Shaping a minibinder for a plant heat shock protein

An arginine sits on a strand of the Arabidopsis thaliana 15.4 kDa class V heat shock protein, offering a positive charge amid aromatic side chains. It was part of the site addressed by a 65-residue, three-helix minibinder.

Target sequence: MDFQTIQVMPWEYVLASQSLNNYQENHVRWSQSPDSHTFSVDLPGLRKEEIKVEIEDSIYLIIRTEATPMSPPDQPLKTFKRKFRLPESIDMIGISAGYEDGVLTVIVPKRIMTRRLIDPSDVPESLQLLARAA

Starting binder: SPLRLSPRQAREILRRALEEGDERLLRFAKRIIEQQMAEDYSEEMNDILIAYDEALREIERRRRQ

Predicted starting complex, target first:
């Protein structure tokens, strides 16, 4: 196994698999307020029961489509699957979702939390050099 | 002082750290991106951050073998 193969696969694979969705122009929009993050995506033509909003590993938000027993068997379900890294300092239990007028909205409440600052003296020299070169 | 990374910078750091197996560099850069994303979320940086997570898991997996 060579190092270049691994380097290409992790992030290139993630980007490539997301571009294979039938809703490739259905970008997820983000906004925030002092109290919450809001994720919105246009997913027209679905039933609520065909949309799943899930948490993976306590750090990822998964929005995906899934056929149900009530889905028409002669019509292919339009596919969508998108994974998002949740922001820090959120209330996982309070996450809610709604689907109305073909728009899925996921609300991610914030928690009150002191952010940990990065001490500039702890920054690796190699990181500083790579950041400048790029 | 906040270091901030562009998507181009974040990708270059990922590529170099994977080339060298530099777990410490990946973890530090990931921390910067996480703090940056809490203030200014972007879909492109989201995908890069997930790639950072996967890269670190792969390095850890290899170390256990």
């Amino acid at each position: 196994m060579d190092f270049q193969t691994i380097q290409v696969m992790p992030w290139e694979y993630v980007l490539a698999s997301q571009s294979l969705n039938n809703y490739q122009e259905n970008h997820v929009r983000w906004s925030q307020s002092p109290d919450s993050h809001t994720f919105s995506v246009d997913l027209p033509g679905l039933r609520k029961e065909e949309i799943k909003v899930e948490i993976e590993d306590s750090i990822y938000l998964i929005i995906r489509t899934e056929a149900t027993p009530m889905s028409p068997p002669d019509q292919p379900l339009k596919t969508f699957k998108r994974k998002f890294r949740l922001p820090e300092s959120i209330d996982m239990i309070g996450i809610s979702a709604g689907y109305e007028d073909g728009v899925l909205t996921v609300i991610v409440p914030k928690r009150i939390m002191t952010r940990r600052l990065i001490d500039p003296s702890d920054v690796p020299e190699s990181l500083q050099l790579l950041a400048r070169a790029a | 002082s906040p270091l901030r990374l562009s998507p181009r910078q974040a990708r270059e750091i990922l590529r170099r750290a994977l080339e060298e197996g530099d777990e410490r560099l990946l973890r530090f850069a990931k921390r910067i991106i996480e703090q940056q994303m809490a203030e200014d979320y972007s879909e492109e940086m989201n995908d890069i951050l997930i790639a950072y997570d996967e890269a670190l898991r792969e390095i850890e997996r290899r170390r256990r073998q």

All structures and binding outcomes described here were computed, not measured.

At the start, that arginine, Arg85, formed salt bridges with the binder's Glu34 and Asp53. Binder helix 3 lay against the target's strands, while helices 1 and 2 met a hydrophobic stretch from target Ile118 to Leu130.

The first design was L25W/N46W/D53E. Binder Leu25 had touched target Leu127, Asn46 had hydrogen-bonded to the target backbone at Lys83 and Arg85, and Asp53 had engaged target Tyr60 and Arg85. The mutations were predicted to be tolerated, without gain, and were not kept. In a different pose, Trp25 added target Pro124, Trp46 lay against target Trp30, His37, Phe39 and Pro87, and Glu53 turned to target Ser89. New packing may have offset lost polar contacts.

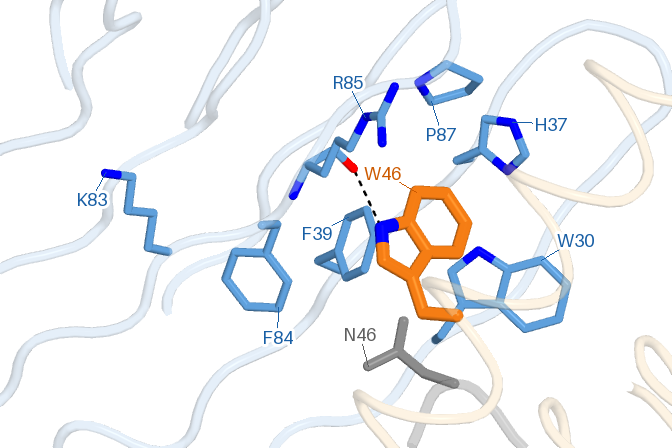
N46W near target Trp30, Phe39 and Arg85, with the old side chain gray, the new one orange and target residues blue. Throughout, dashed lines are the polar contacts of just the one model drawn; only those that persist from model to model count as bonds in the text.

Next came I13L/Q35E/A38P. Ile13 had rested on target Leu127 and Leu130, Gln35 on target Ile118, and Ala38 had only grazed the surface. By the model, binding was about as likely as before, so the starting design stayed. Leu13 and Glu35 had no lasting contacts in the shifted pose, but Pro38 met target Trp30 and His37, which perhaps compensated.

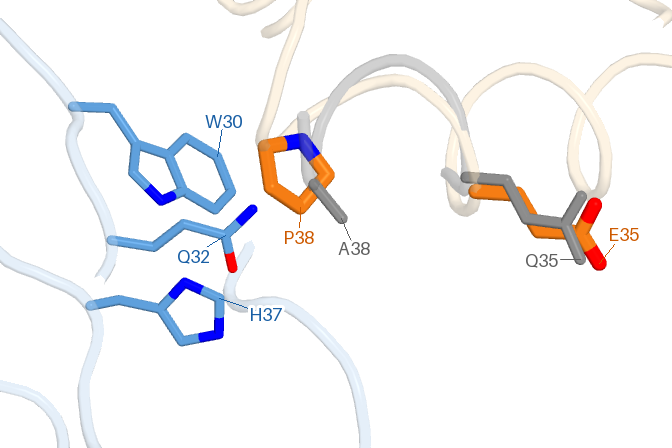
A38P and Q35E with target Trp30, Gln32 and His37, the old binder overlaid on the new pose.

Q9M/R31N replaced a glutamine bonded to the backbone of target Ala131 and an arginine that paired with target Glu88 and leaned on Ile118. This was probably a poorer predicted binder, and it was set aside. The pose moved and neither replacement found a steady partner, suggesting that the polar links were missed.

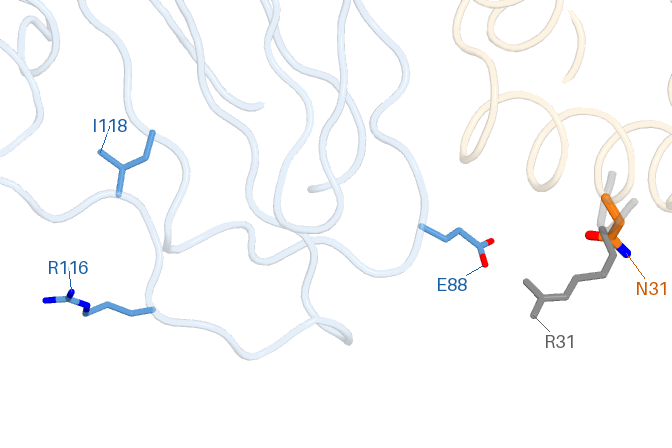
R31N beside target Glu88, Arg116 and Ile118.

In E19N/E43Y, Glu19 had lacked a regular partner, while Glu43 on helix 3 had hydrogen-bonded to target His27. Predicted binding hardly changed, and the current lead stood. Asn19 brushed the target's N-terminus, and Tyr43 bonded to the target backbone from Val28 to Trp30 and touched Phe84. The contacts do not explain why this brought no gain.

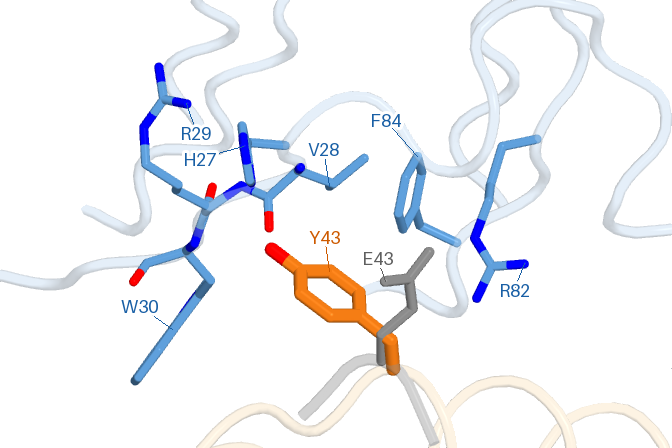
E43Y among target His27, Val28, Arg29, Trp30 and Phe84.

S1M/Q9W/E43Y combined that tyrosine with changes to the unengaged Ser1 and to Gln9, the partner of target Ala131. The set was predicted to destabilize the complex and was dropped. Met1 stayed free, Tyr43 sat much as before, and Trp9 lay on target Leu130 and Ala134. Since Tyr43 had been tolerated earlier, losing Gln9's hydrogen bond is a plausible cause.

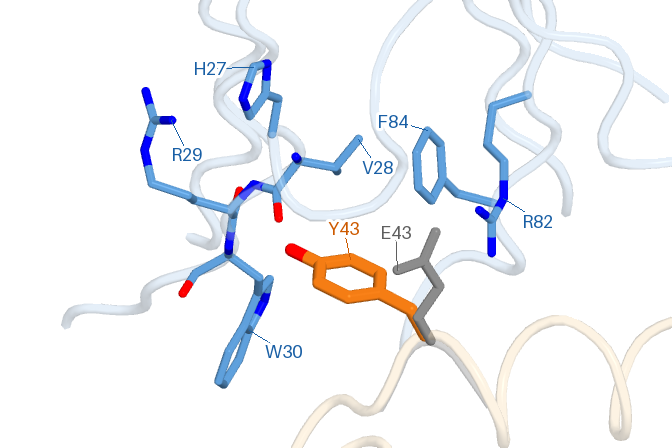
E43Y in this design, with target Val28, Arg29, Trp30, Arg82 and Phe84.

R11K/A29G altered Arg11 on helix 1, which had no consistent target contact, and Ala29 on helix 2, which skimmed target Leu127. The result was a better predicted binder and became the current lead. Neither new residue steadily touched the target, so direct contacts leave the gain unexplained.

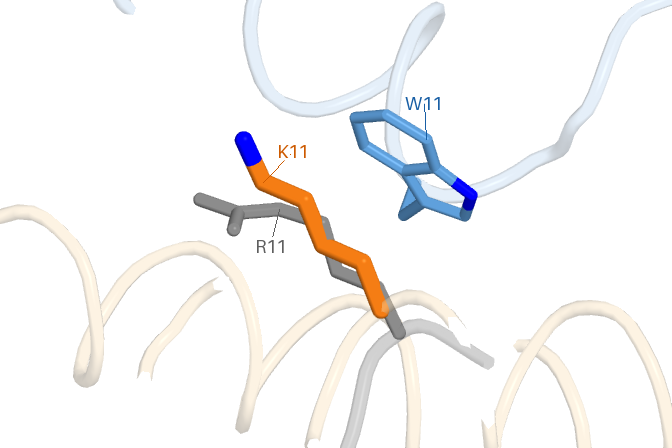
Binder mutation R11K beside the target's Trp11.

On that background came L3F/I13V. Both old residues had touched the target at the start, but neither did so reliably in the current lead. The pair was predicted to be advantageous and was carried forward. Phe3, in the binder's N-terminal loop, settled on target Val123, Leu127 and Gln128, and Val13 also reached Leu127. Together, the broad ring and compact valine probably covered this hydrophobic patch better.

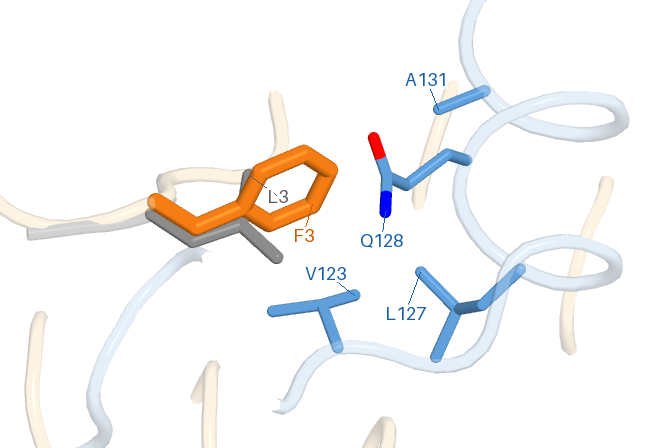
L3F with target Val123, Leu127, Gln128 and Ala131, the old binder overlaid on the new pose.

K30R/D40G/E43D followed. Lys30 had sat near the like-charged target Arg85, Asp40 had brushed target Trp30, and Glu43 had engaged target His27, Val28 and Arg82. By the model, this design was slightly more likely to bind, and it became the current lead. Arg30 remained near Arg85, Gly40 made only glancing contact, and Asp43 kept just the Arg82 salt bridge. Binder Ala38 gained a backbone hydrogen bond to target Gln32, possibly because glycine let the nearby loop relax.

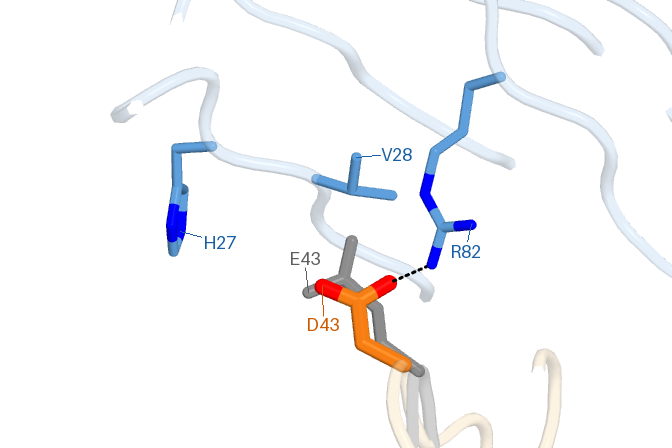
E43D with target His27, Val28 and Arg82.

K11M/Q35Y changed a lysine that now lay on target Trp11 and a glutamine that touched target Leu117 and bonded to the Ile118 backbone. The combination was predicted to be damaging and was discarded. Met11 moved to target Glu12, while Tyr35 rested on target Arg116 and Ile118 without the hydrogen bond. Binder Phe28 and Arg31 lost hold of Ile118, so the ring may have displaced them.

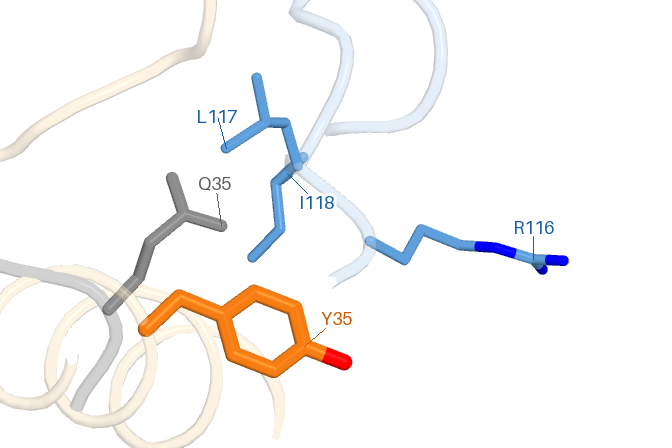
Q35Y against target Arg116, Leu117 and Ile118.

R30W/Q35I removed the positive charge near target Arg85 and again replaced the glutamine bonded to target Ile118. It gave a poorer predicted binder and was not adopted. Trp30 scarcely reached Arg85, and Ile35 touched target Arg116 and Ile118. As the pose shifted, binder Phe3, Val13 and Phe28 each lost some packing, which may have outweighed any relief of repulsion.

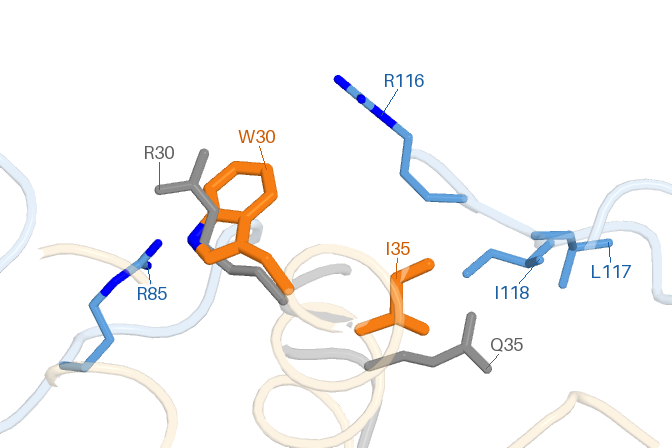
Q35I and R30W with target Arg85, Arg116, Leu117 and Ile118.

In R15L/I32M, Arg15 had lain against target Trp11, and Ile32 had spanned target Ile118 and Leu127. The model made binding less likely, leaving the current lead in place. The binder shifted, its Leu15 met the target's Leu15, and Met32 retained only Leu127. A flexible methionine may bridge that patch less well than a branched isoleucine.

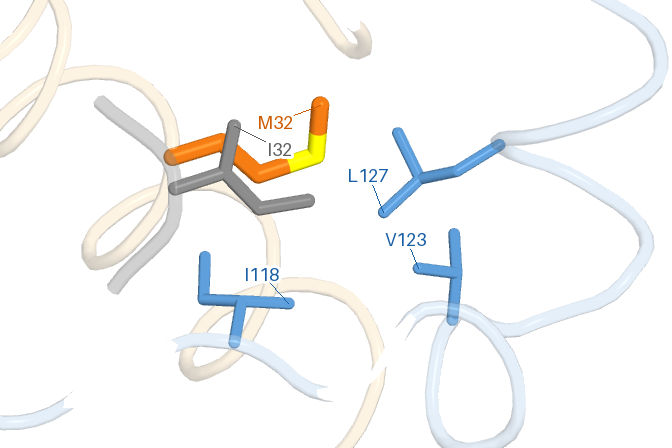
I32M near target Ile118, Val123 and Leu127.

K11R/D43E restored two original residues, replacing the lysine on target Trp11 and the aspartate paired with target Arg82. The reversal was predicted to destabilize the complex and was not kept. Arg11 had no stable contact, and Glu43 exchanged the salt bridge for a bond to the backbone of target Val28. With charges unchanged, side-chain length and shape seem to have mattered at one or both positions.

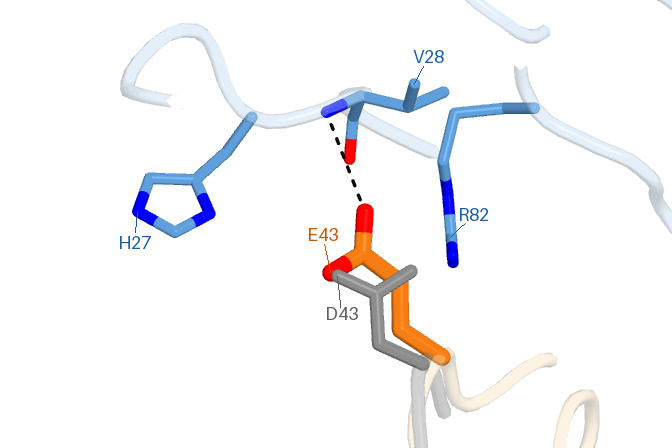
D43E with target His27, Val28 and Arg82.

A38Y/D53H changed the alanine that met target Gln32 and Pro87 and the aspartate that held target Tyr60 and Arg85. This was a far poorer predicted binder, and the current lead remained. Tyr38 added contacts with target Glu88 and Arg115, but His53 touched only target Ile59, and binder Arg57 lost its hydrogen bond to Tyr60. Disruption of that polar network is a likely reason, although D53E had shed Asp53's contacts without a net penalty in a different pose.

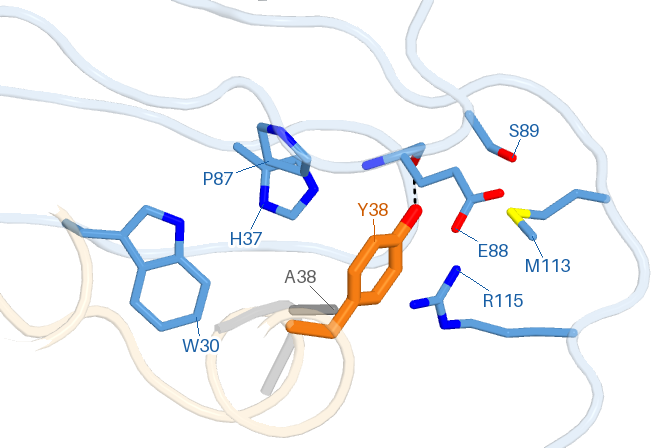
A38Y among target Trp30, His37, Pro87, Glu88 and Arg115.

With E34A/M37L/G40L, the residues replaced were Glu34, salt-bridged to target Arg85, and Met37 and Gly40, both lightly touching target Trp30. The set was predicted to be severely damaging and was dropped. All three replacements merely grazed the target, and binder Gln35, Asn46 and Arg57 lost contacts too. Removing a counter-charge for Arg85 may have been costly, as may losing the loop's flexible glycine.

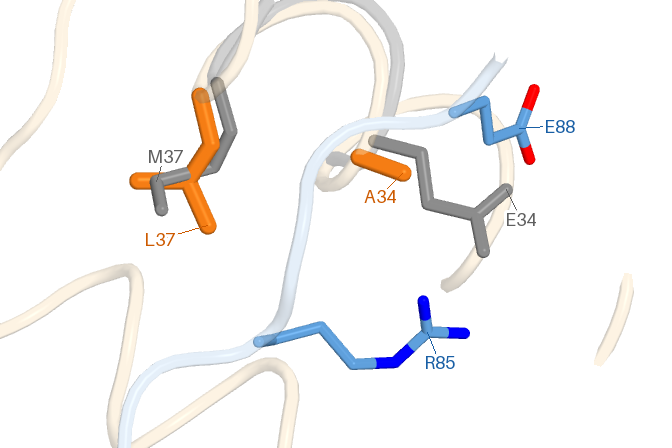
E34A and M37L with target Arg85 and Glu88.

The best design overall carried L3F/R11K/I13V/A29G/K30R/D40G/E43D. It was a far better predicted binder than the start, with a confidently modelled interface.

Final binder: SPFRLSPRQAKEVLRRALEEGDERLLRFGRRIIEQQMAEGYSDEMNDILIAYDEALREIERRRRQ

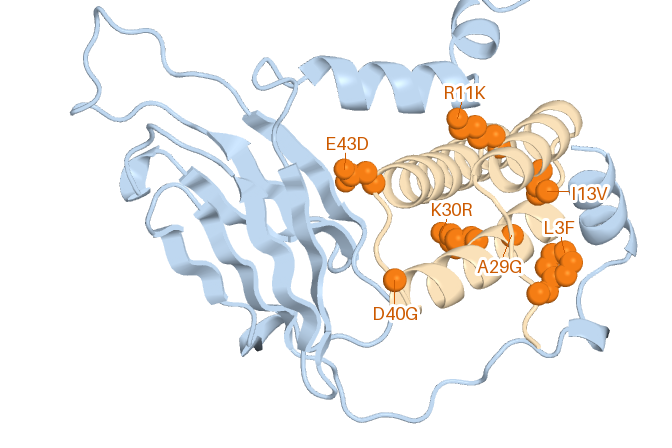
The final complex, with the target pale blue, the binder pale orange and side chains that differ from the start as orange spheres.

For this target, the predictions favor hydrophobic cover over Ile118, Val123 and Leu127, supplied by the binder's aromatic Phe3 and Phe28 and aliphatic Val13, Leu25 and Ile32. Along the strands and nearby loops they favor matched charges: binder Glu34 and Asp53 for target Arg85, Asp43 and Asp47 for target Arg82, and Arg57 for target Asp57. Binder Tyr41 and Ile50 add packing on target Trp30 and Tyr60 respectively, while the amides of binder Gln9, Gln35 and Asn46 hold the target's backbone. Lysine at binder position 11 and glycines at 29 and 40 accompanied predicted gains, though no mutation was tested alone.

The predictions argue against removing the acids around target Arg85, or trading the backbone-binding glutamines for hydrophobic side chains. Larger residues often found new contacts without improving predicted binding, so a mutation is best judged by what it displaces as well as what it adds.